Side-chain swaps in a minibinder for the mannose-6-phosphate receptor

A tyrosine sits among the strands of our target site, offering a ring to lean on and a hydroxyl to hydrogen-bond with. It belongs to an MRH domain of the human cation-independent mannose-6-phosphate receptor. All structures and outcomes here are computed rather than measured, so real binding may differ.

Target sequence: ELCSYTWEAVDTKNNVLYKINICGSVDIVQCGPSSAVCMHDLKTRTYHSVGDSVLRSATRSLLEFNTTVSCDQQGTNHRVQSSIAFLCGKTLGTPEFVTATECVHYFEWRTTAACKK

Starting minibinder, 92 residues: GAAIAEVTLSDGREYVVVAWPDDEDPNEYNLMLRIKDDTEPRALYMVLEVDPETGEPELEYMGGSPGFTPEDVPITPADTRRLLDVVEAALQ

Computed backbone of the complex, before any changes:
């Protein structure tokens, strides 16, 4: 079951490691107590929550995590977020990093858990 | 390969499109759409399928934020063609 683990995804281009717990929070102090998606920037050796477990939404094939962190310097309404697109697959799989904009970190996850019964 | 592009659809709104190809089917693309500069955290996830014989694109709704569905983002057949053109150009 996807809820049994904290998962990893890697952005090899930017040297970033993500820890993901879709059913709770990751156990990483530096990302705070309610982080579902925790970014570890290996170049700067810093941690940032890019998805909080409390402020999430889910629909059929999409799971979204919000935060309270502003993502630009102009003080706008934009917040750092993460999105996971789920696709039916042949194995449990693992989340894979797709890309990131200034505000949103995108992942895909091909998994048997996303298949119709 | 992912690409990020901007497109104006027939509803007059400008969207940011994040697109990446399916890892198994070369005729499919994953699309995540958000309204550009939207103050609300909402997205629409779709799969764009291209008929390999005719080249005609078709969209399949996969998921979206609550209250942000195909009814809220009316995408016409012309919009679907426009999305394919933008995605192909960005992914080159």
């Amino acid at each position: 079951e996807l809820c049994s683990y904290t998962w990893e995804a890697v952005d090899t281009k930017n040297n970033v490691l993500y820890k993901i717990n879709i059913c709770g929070s990751v156990d990483i102090v530096q990302c705070g107590p309610s982080s579902a998606v925790c970014m570890h920037d290996l170049k700067t050796r810093t941690y940032h929550s890019v998805g909080d477990s409390v402020l999430r939404s889910a629909t059929r094939s999409l799971l979204e995590f919000n935060t309270t962190v502003s993502c630009d310097q102009q003080g706008t309404n934009h917040r750092v977020q993460s999105s996971i697109a789920f696709l039916c697959g042949k194995t449990l799989g693992t989340p894979e990093f797709v890309t990131a904009t200034e505000c949103v970190h995108y992942f895909e996850w091909r998994t048997t858990a996303a298949c119709k019964k | 390969g992912a690409a990020i592009a901007e497109v104006t659809l027939s509803d007059g709104r400008e969207y940011v499109v994040v697109a990446w190809p399916d890892d198994e089917d070369p005729n499919e693309y994953n699309l995540m759409l958000r309204i550009k500069d939207d103050t609300e955290p909402r997205a629409l996830y779709m799969v764009l399928e291209v008929d390999p014989e005719t080249g005609e694109p078709e969209l399949e709704y996969m998921g979206g934020s609550p209250g942000f569905t195909p009814e809220d983002v009316p995408i016409t057949p012309a919009d679907t063609r426009r999305l394919l053109d933008v995605v192909e150009a960005a992914l080159q």

That tyrosine is target Tyr106, met by binder Val18, Met32 and Arg34. Elsewhere, an acidic binder loop faces target Arg110. Each design alters the parent sequence, meaning the best so far, and its swaps carry forward only if it ranks higher. Swaps are always in the binder.

What do Met62→Tyr and Gly63→Tyr do?

Prediction: The design ranks far lower. In the parent, binder Met62 pairs its backbone with target Ser61, while Gly63 just grazes the surface. Two rings may crowd this close approach, and no reliable pose emerges.

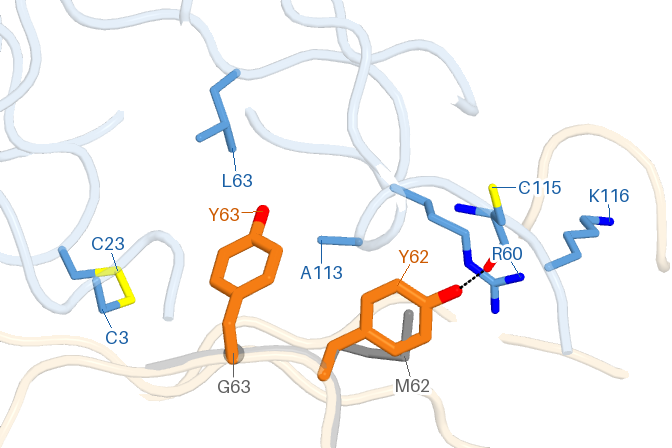
Met62→Tyr and Gly63→Tyr with the parent overlaid on the new pose, showing old side chains in gray, new ones in orange and target residues, including Arg60 and Leu63, in blue. The close-ups each come from a single predicted structure, whose polar contacts are dashed; the text counts only contacts that most of the models share.

How about Asp37→Ser, Arg42→His and Tyr45→Thr?

Prediction: This one ranks lower. Binder Tyr45 rests against target Ser61 and Ala85, whereas threonine only brushes target Leu62 and Ala85. Binder Trp20 also loses touch with Ala85, and the new Ser37 and His42 make only glancing contact. The missing ring is a plausible cause, though it is not tested alone.

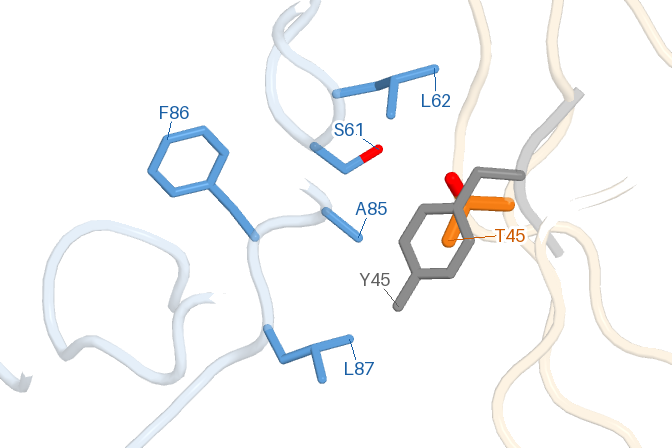
Tyr45→Thr beside target Ser61, Leu62 and Ala85.

What follows from Arg34→Ile with Pro66→Leu?

Prediction: The pair is expected to diminish binding greatly. Binder Arg34 hydrogen-bonds to target Gln81, Ser83 and Tyr106, which isoleucine's side chain cannot do, and binder Pro66 lies against target Ser57. The new placement is uncertain, and either swap could be responsible.

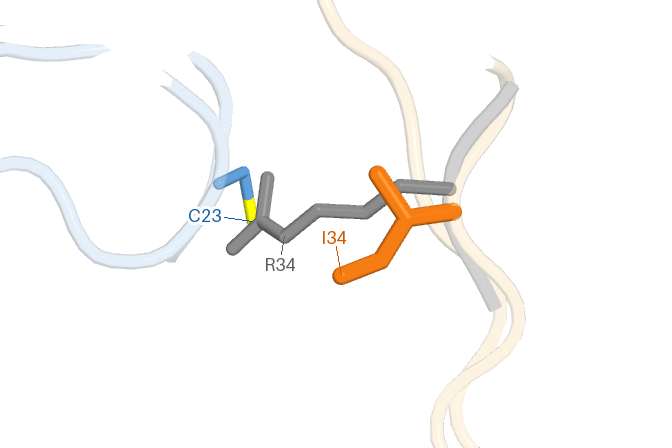
Arg34→Ile near target Cys23, with the parent overlaid on the new pose.

Where do Asn30→Tyr and Ser65→Glu land?

Prediction: They rank far lower, with no dependable pose. Binder Ser65 hydrogen-bonds to target Glu64, so a glutamate might replace that bond with repulsion. Binder Asn30 skims target Leu87 and Glu108, where a ring may not fit.

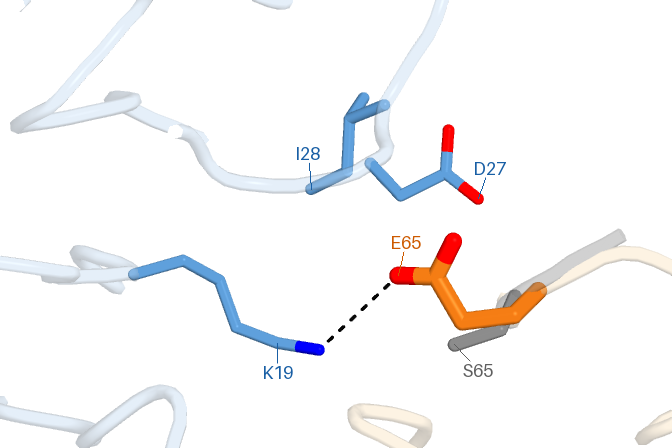
Ser65→Glu near target Lys19, Asp27 and Ile28, with the parent overlaid on the new pose.

What happens with Met32→Tyr and Ala43→Tyr?

Prediction: The ranking is much lower. Binder Met32 nestles against target Leu62 and Tyr106, with binder Ala43 also near Leu62. Two rigid rings may be too much for this shared space, though the modelled complex is too uncertain to confirm it.

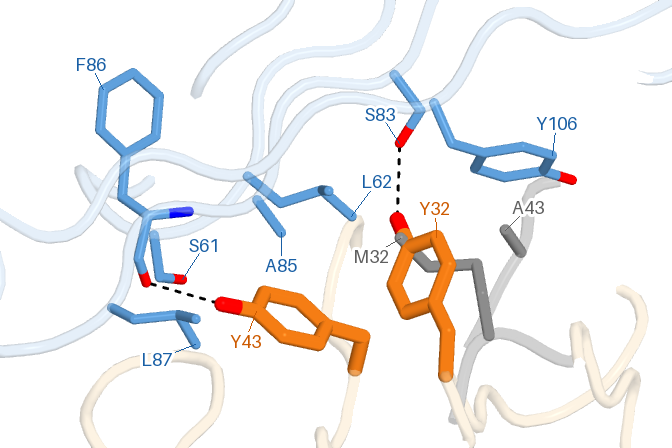
Met32→Tyr and Ala43→Tyr with target Leu62, Ala85 and Tyr106.

How do Glu24→Thr and Arg34→Leu fare?

Prediction: They are predicted to diminish binding sharply. Threonine cannot keep binder Glu24's salt bridge to target Arg110, nor leucine the hydrogen bonds of binder Arg34. Both designs lacking that arginine lose a credible pose, but each carries a second swap.

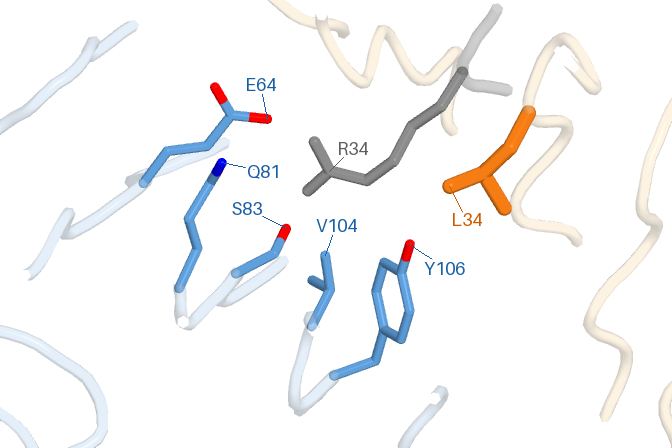
Arg34→Leu with target Gln81, Ser83 and Tyr106.

What about Ala2→Phe and Asp38→Tyr?

Prediction: This design ranks far lower and cannot be placed reliably. In the parent, Ala2 sits against target Val98 and Thr99, and Asp38 makes a backbone hydrogen bond to target His78. Added bulk may disturb either loop, but the contacts do not settle the cause.

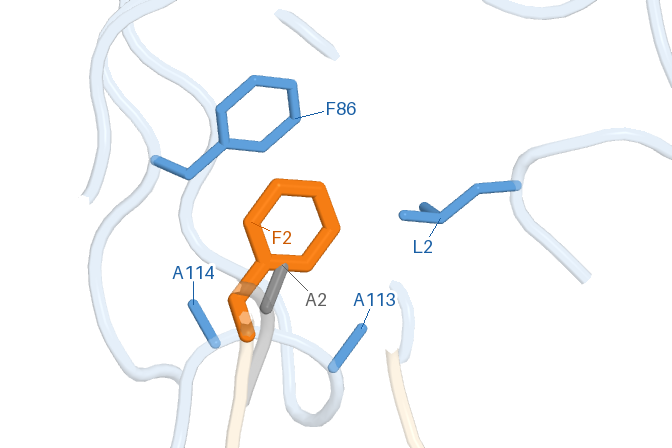
Ala2→Phe near target Leu2 and Phe86, with the parent overlaid on the new pose.

What comes of Asp23→Tyr, Asn30→Phe and Pro66→Asn?

Prediction: The trio ranks much lower, leaving the pose in doubt. It removes binder Asp23's salt bridge to target Arg110, enlarges position 30 and replaces the proline touching target Ser57. Any relief of repulsion between Asp23 and target Glu108 apparently fails to compensate.

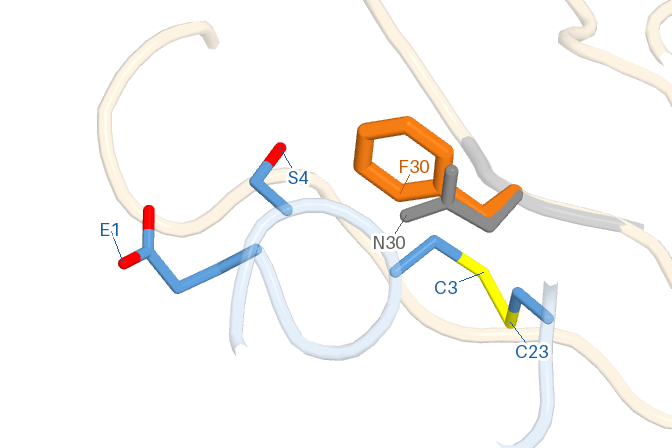
Asn30→Phe near target Glu1, Cys3 and Ser4, with the parent overlaid on the new pose.

How do Ala43→His and Tyr45→Phe compare with the parent?

Prediction: They rank higher, giving a new parent sequence. Where alanine hardly reached the target, His43 lies against target Val104 and Tyr106 and hydrogen-bonds to the latter. Phe45 keeps the contacts with target Ser61 and Ala85 and adds Leu87, suggesting that a plain ring suits this largely nonpolar patch. Either swap may account for the gain, which comes despite binder Glu24 losing its salt bridge to target Arg110.

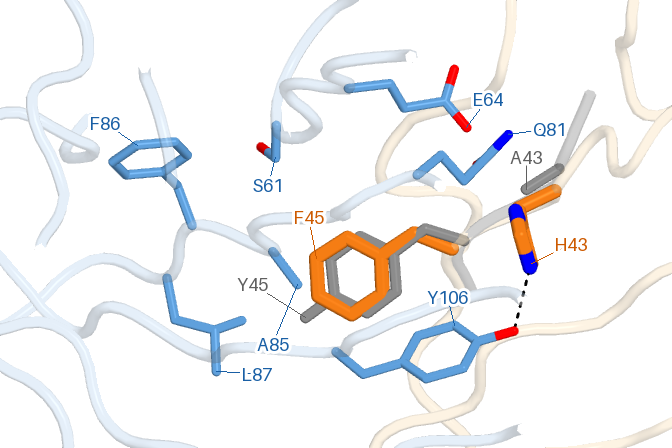
Ala43→His and Tyr45→Phe with target Ala85, Leu87 and Tyr106.

What do Ala2→Gln, Asp22→Lys and Pro41→Leu do?

Prediction: They are predicted to boost binding, and all three join the parent sequence. Leu41 keeps proline's contacts with target His78 and Gln81, while its backbone hydrogen bond moves from target Arg56 to Gln81, perhaps because leucine has the backbone NH that proline lacks. Lys22 trades a salt bridge to target Arg110 for a backbone hydrogen bond and touches target Leu87. Gln2 retains target Thr99 but loses Val98. No single swap can be credited.

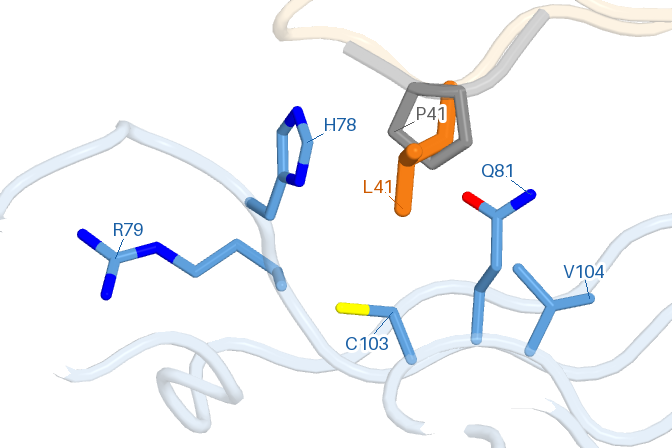
Pro41→Leu with target His78, Gln81 and Cys103.

Where do Ile4→Leu, Val18→Ile and Gly63→His land?

Prediction: The design ranks far lower, without a trustworthy pose. Binder Ile4 contacts target Thr99 and Thr101, and binder Val18 meets target Tyr106, so even modest changes in shape could matter. Histidine may also crowd the spot where glycine grazes target Thr59.

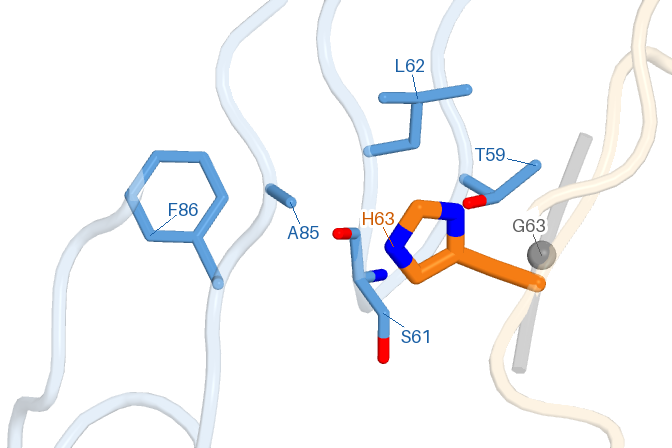
Gly63→His with target Thr59, Ser61 and Leu62.

What happens with Lys22→Asp and Gly63→Glu?

Prediction: Modelled binding is greatly diminished, and the pose is unreliable. The swaps remove a lysine touching target Leu87 and add a charge near target Thr59. Earlier parents accommodate Asp22, so suspicion falls mainly on losing the glycine.

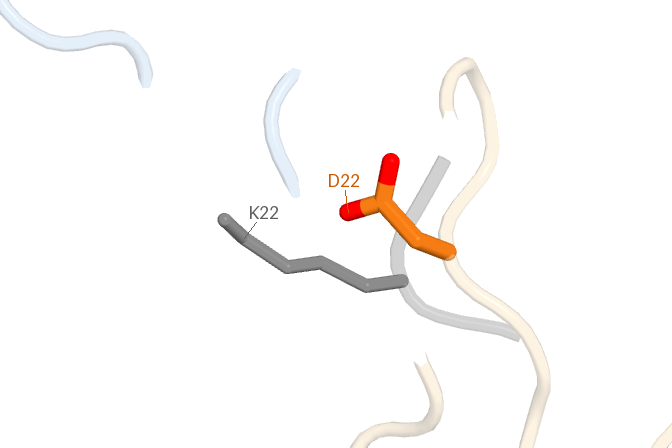
Lys22→Asp with the parent overlaid on the new pose and no target residue near enough to draw.

How about Leu41→Ile and His43→Val?

Prediction: This pair ranks far lower. Valine cannot reproduce binder His43's hydrogen bond to target Tyr106, and isoleucine, branching closer to the backbone, may fit differently against target His78 and Gln81. With the placement uncertain, both explanations remain tentative.

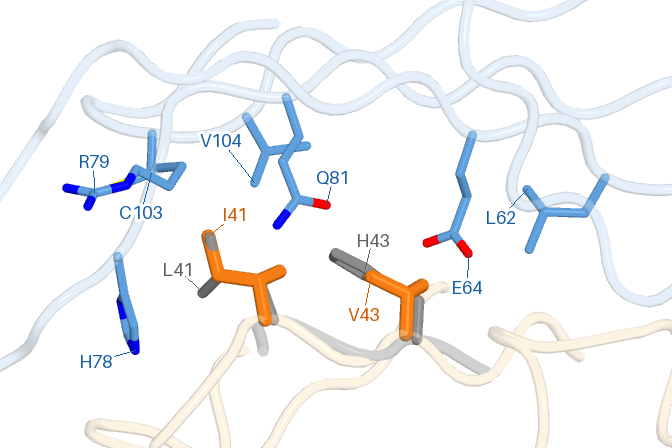
Leu41→Ile and His43→Val with target His78, Gln81 and Val104.

What follows from Leu41→Thr and Gly64→Thr?

Prediction: They are expected to diminish binding steeply, and no convincing pose appears. Threonine offers less nonpolar surface than leucine to target His78 and Gln81. At binder position 64, it may intrude where glycine passes target Ser57, Thr59 and Leu62.

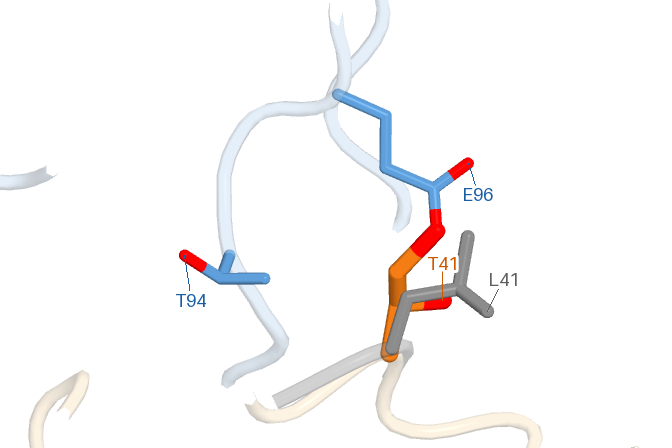
Leu41→Thr near target Thr94 and Glu96, with the parent overlaid on the new pose.

How do Lys22→Asp and Asp23→Lys fare?

Prediction: The design ranks higher and becomes the parent sequence. Asp22 takes over the salt bridge to target Arg110 from position 23, while Lys23 pairs with target Glu96 and Glu108. Binder Asn30 loses its hydrogen bond to Glu108. Since net charge is unchanged, the gain probably reflects where each charge sits.

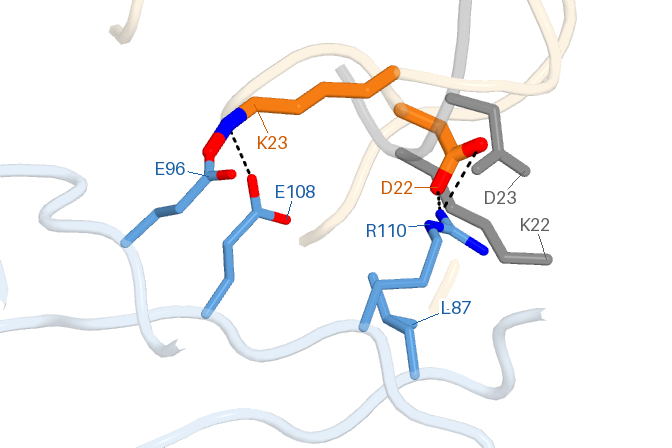
Lys22→Asp and Asp23→Lys with target Glu96, Glu108 and Arg110.

What comes of Thr8→Arg and Leu41→Arg?

Prediction: They rank lower. Neither residue at binder position 8 makes lasting target contact. Arg41 hydrogen-bonds to target His78 but gives up leucine's packing and backbone bond with target Gln81, and binder Lys23 loses its bridge to target Glu108. Those losses may outweigh the new bond.

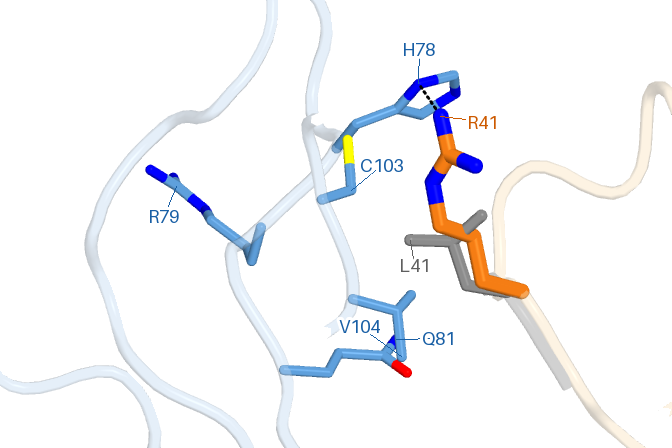
Leu41→Arg with target His78, Gln81 and Cys103.

What about Lys23→Asn and Ser65→Thr?

Prediction: These swaps are predicted to diminish binding. Neutral Asn23 forfeits the salt bridges to target Glu96 and Glu108, and binder Glu24 loses its pairing with target Arg110, present again in this parent. Thr65 keeps serine's hydrogen bond to target Glu64 and adds packing, so the lost lysine is the likelier cause.

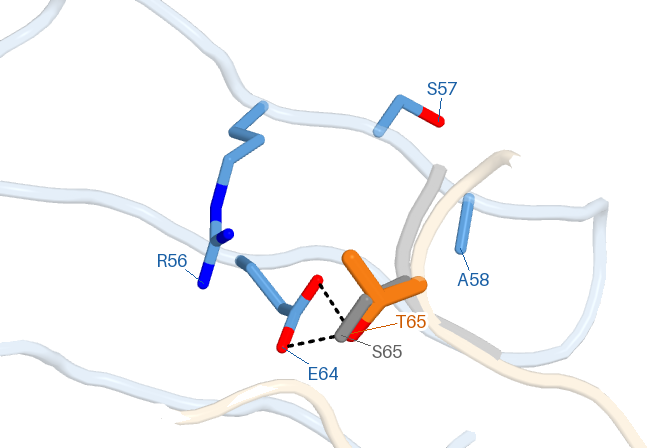
Ser65→Thr with target Ser57, Ala58 and Glu64.

The best design overall is the one made by Lys22→Asp and Asp23→Lys. It ranks far higher than the start, and its interface is predicted with confidence. With position 22 back to aspartate, its net swaps are Ala2→Gln, Asp23→Lys, Pro41→Leu, Ala43→His and Tyr45→Phe.

Its sequence: GQAIAEVTLSDGREYVVVAWPDKEDPNEYNLMLRIKDDTELRHLFMVLEVDPETGEPELEYMGGSPGFTPEDVPITPADTRRLLDVVEAALQ

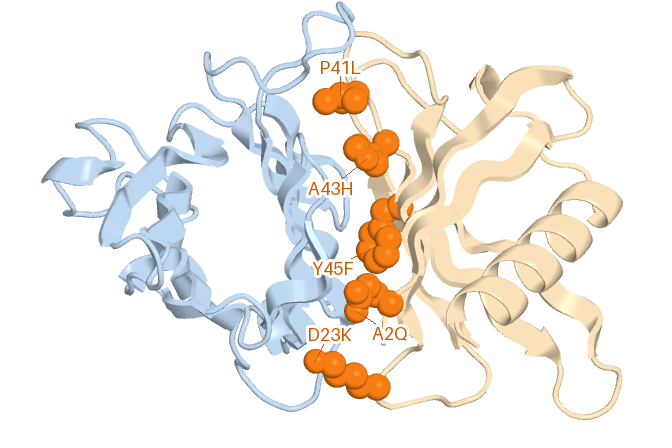
The whole final complex, with the target pale blue, the binder pale orange and side chains that differ from the start as orange spheres.

So what does this target want? Every design combines swaps, so lessons about single positions are inferences. The predictions favor a nonpolar center: binder Val18 and Met32 against target Tyr106, Trp20 over target Ala85 and Val98, and a ring such as Phe45 reaching target Leu87. Alongside it, they favor histidine at binder position 43, hydrogen-bonding to Tyr106, and leucine at 41, against target His78 and Gln81.

Around that center, they favor matched polar groups: acids at binder positions 22 and 24 for target Arg110, lysine at 23 for target Glu96 and Glu108, and a small hydroxyl side chain at 65 for target Glu64. Binder Met62 and Gly64 attach through backbone hydrogen bonds, and every design replacing Gly63 or Gly64 ranks far lower.

The predictions therefore argue against enlarging those glycines, putting rings at binder positions 30 or 32, shrinking position 45, or setting an acid opposite target Glu64. Nonpolar replacements for binder Arg34 also deserve caution, although it is no longer among the best design's steady contacts.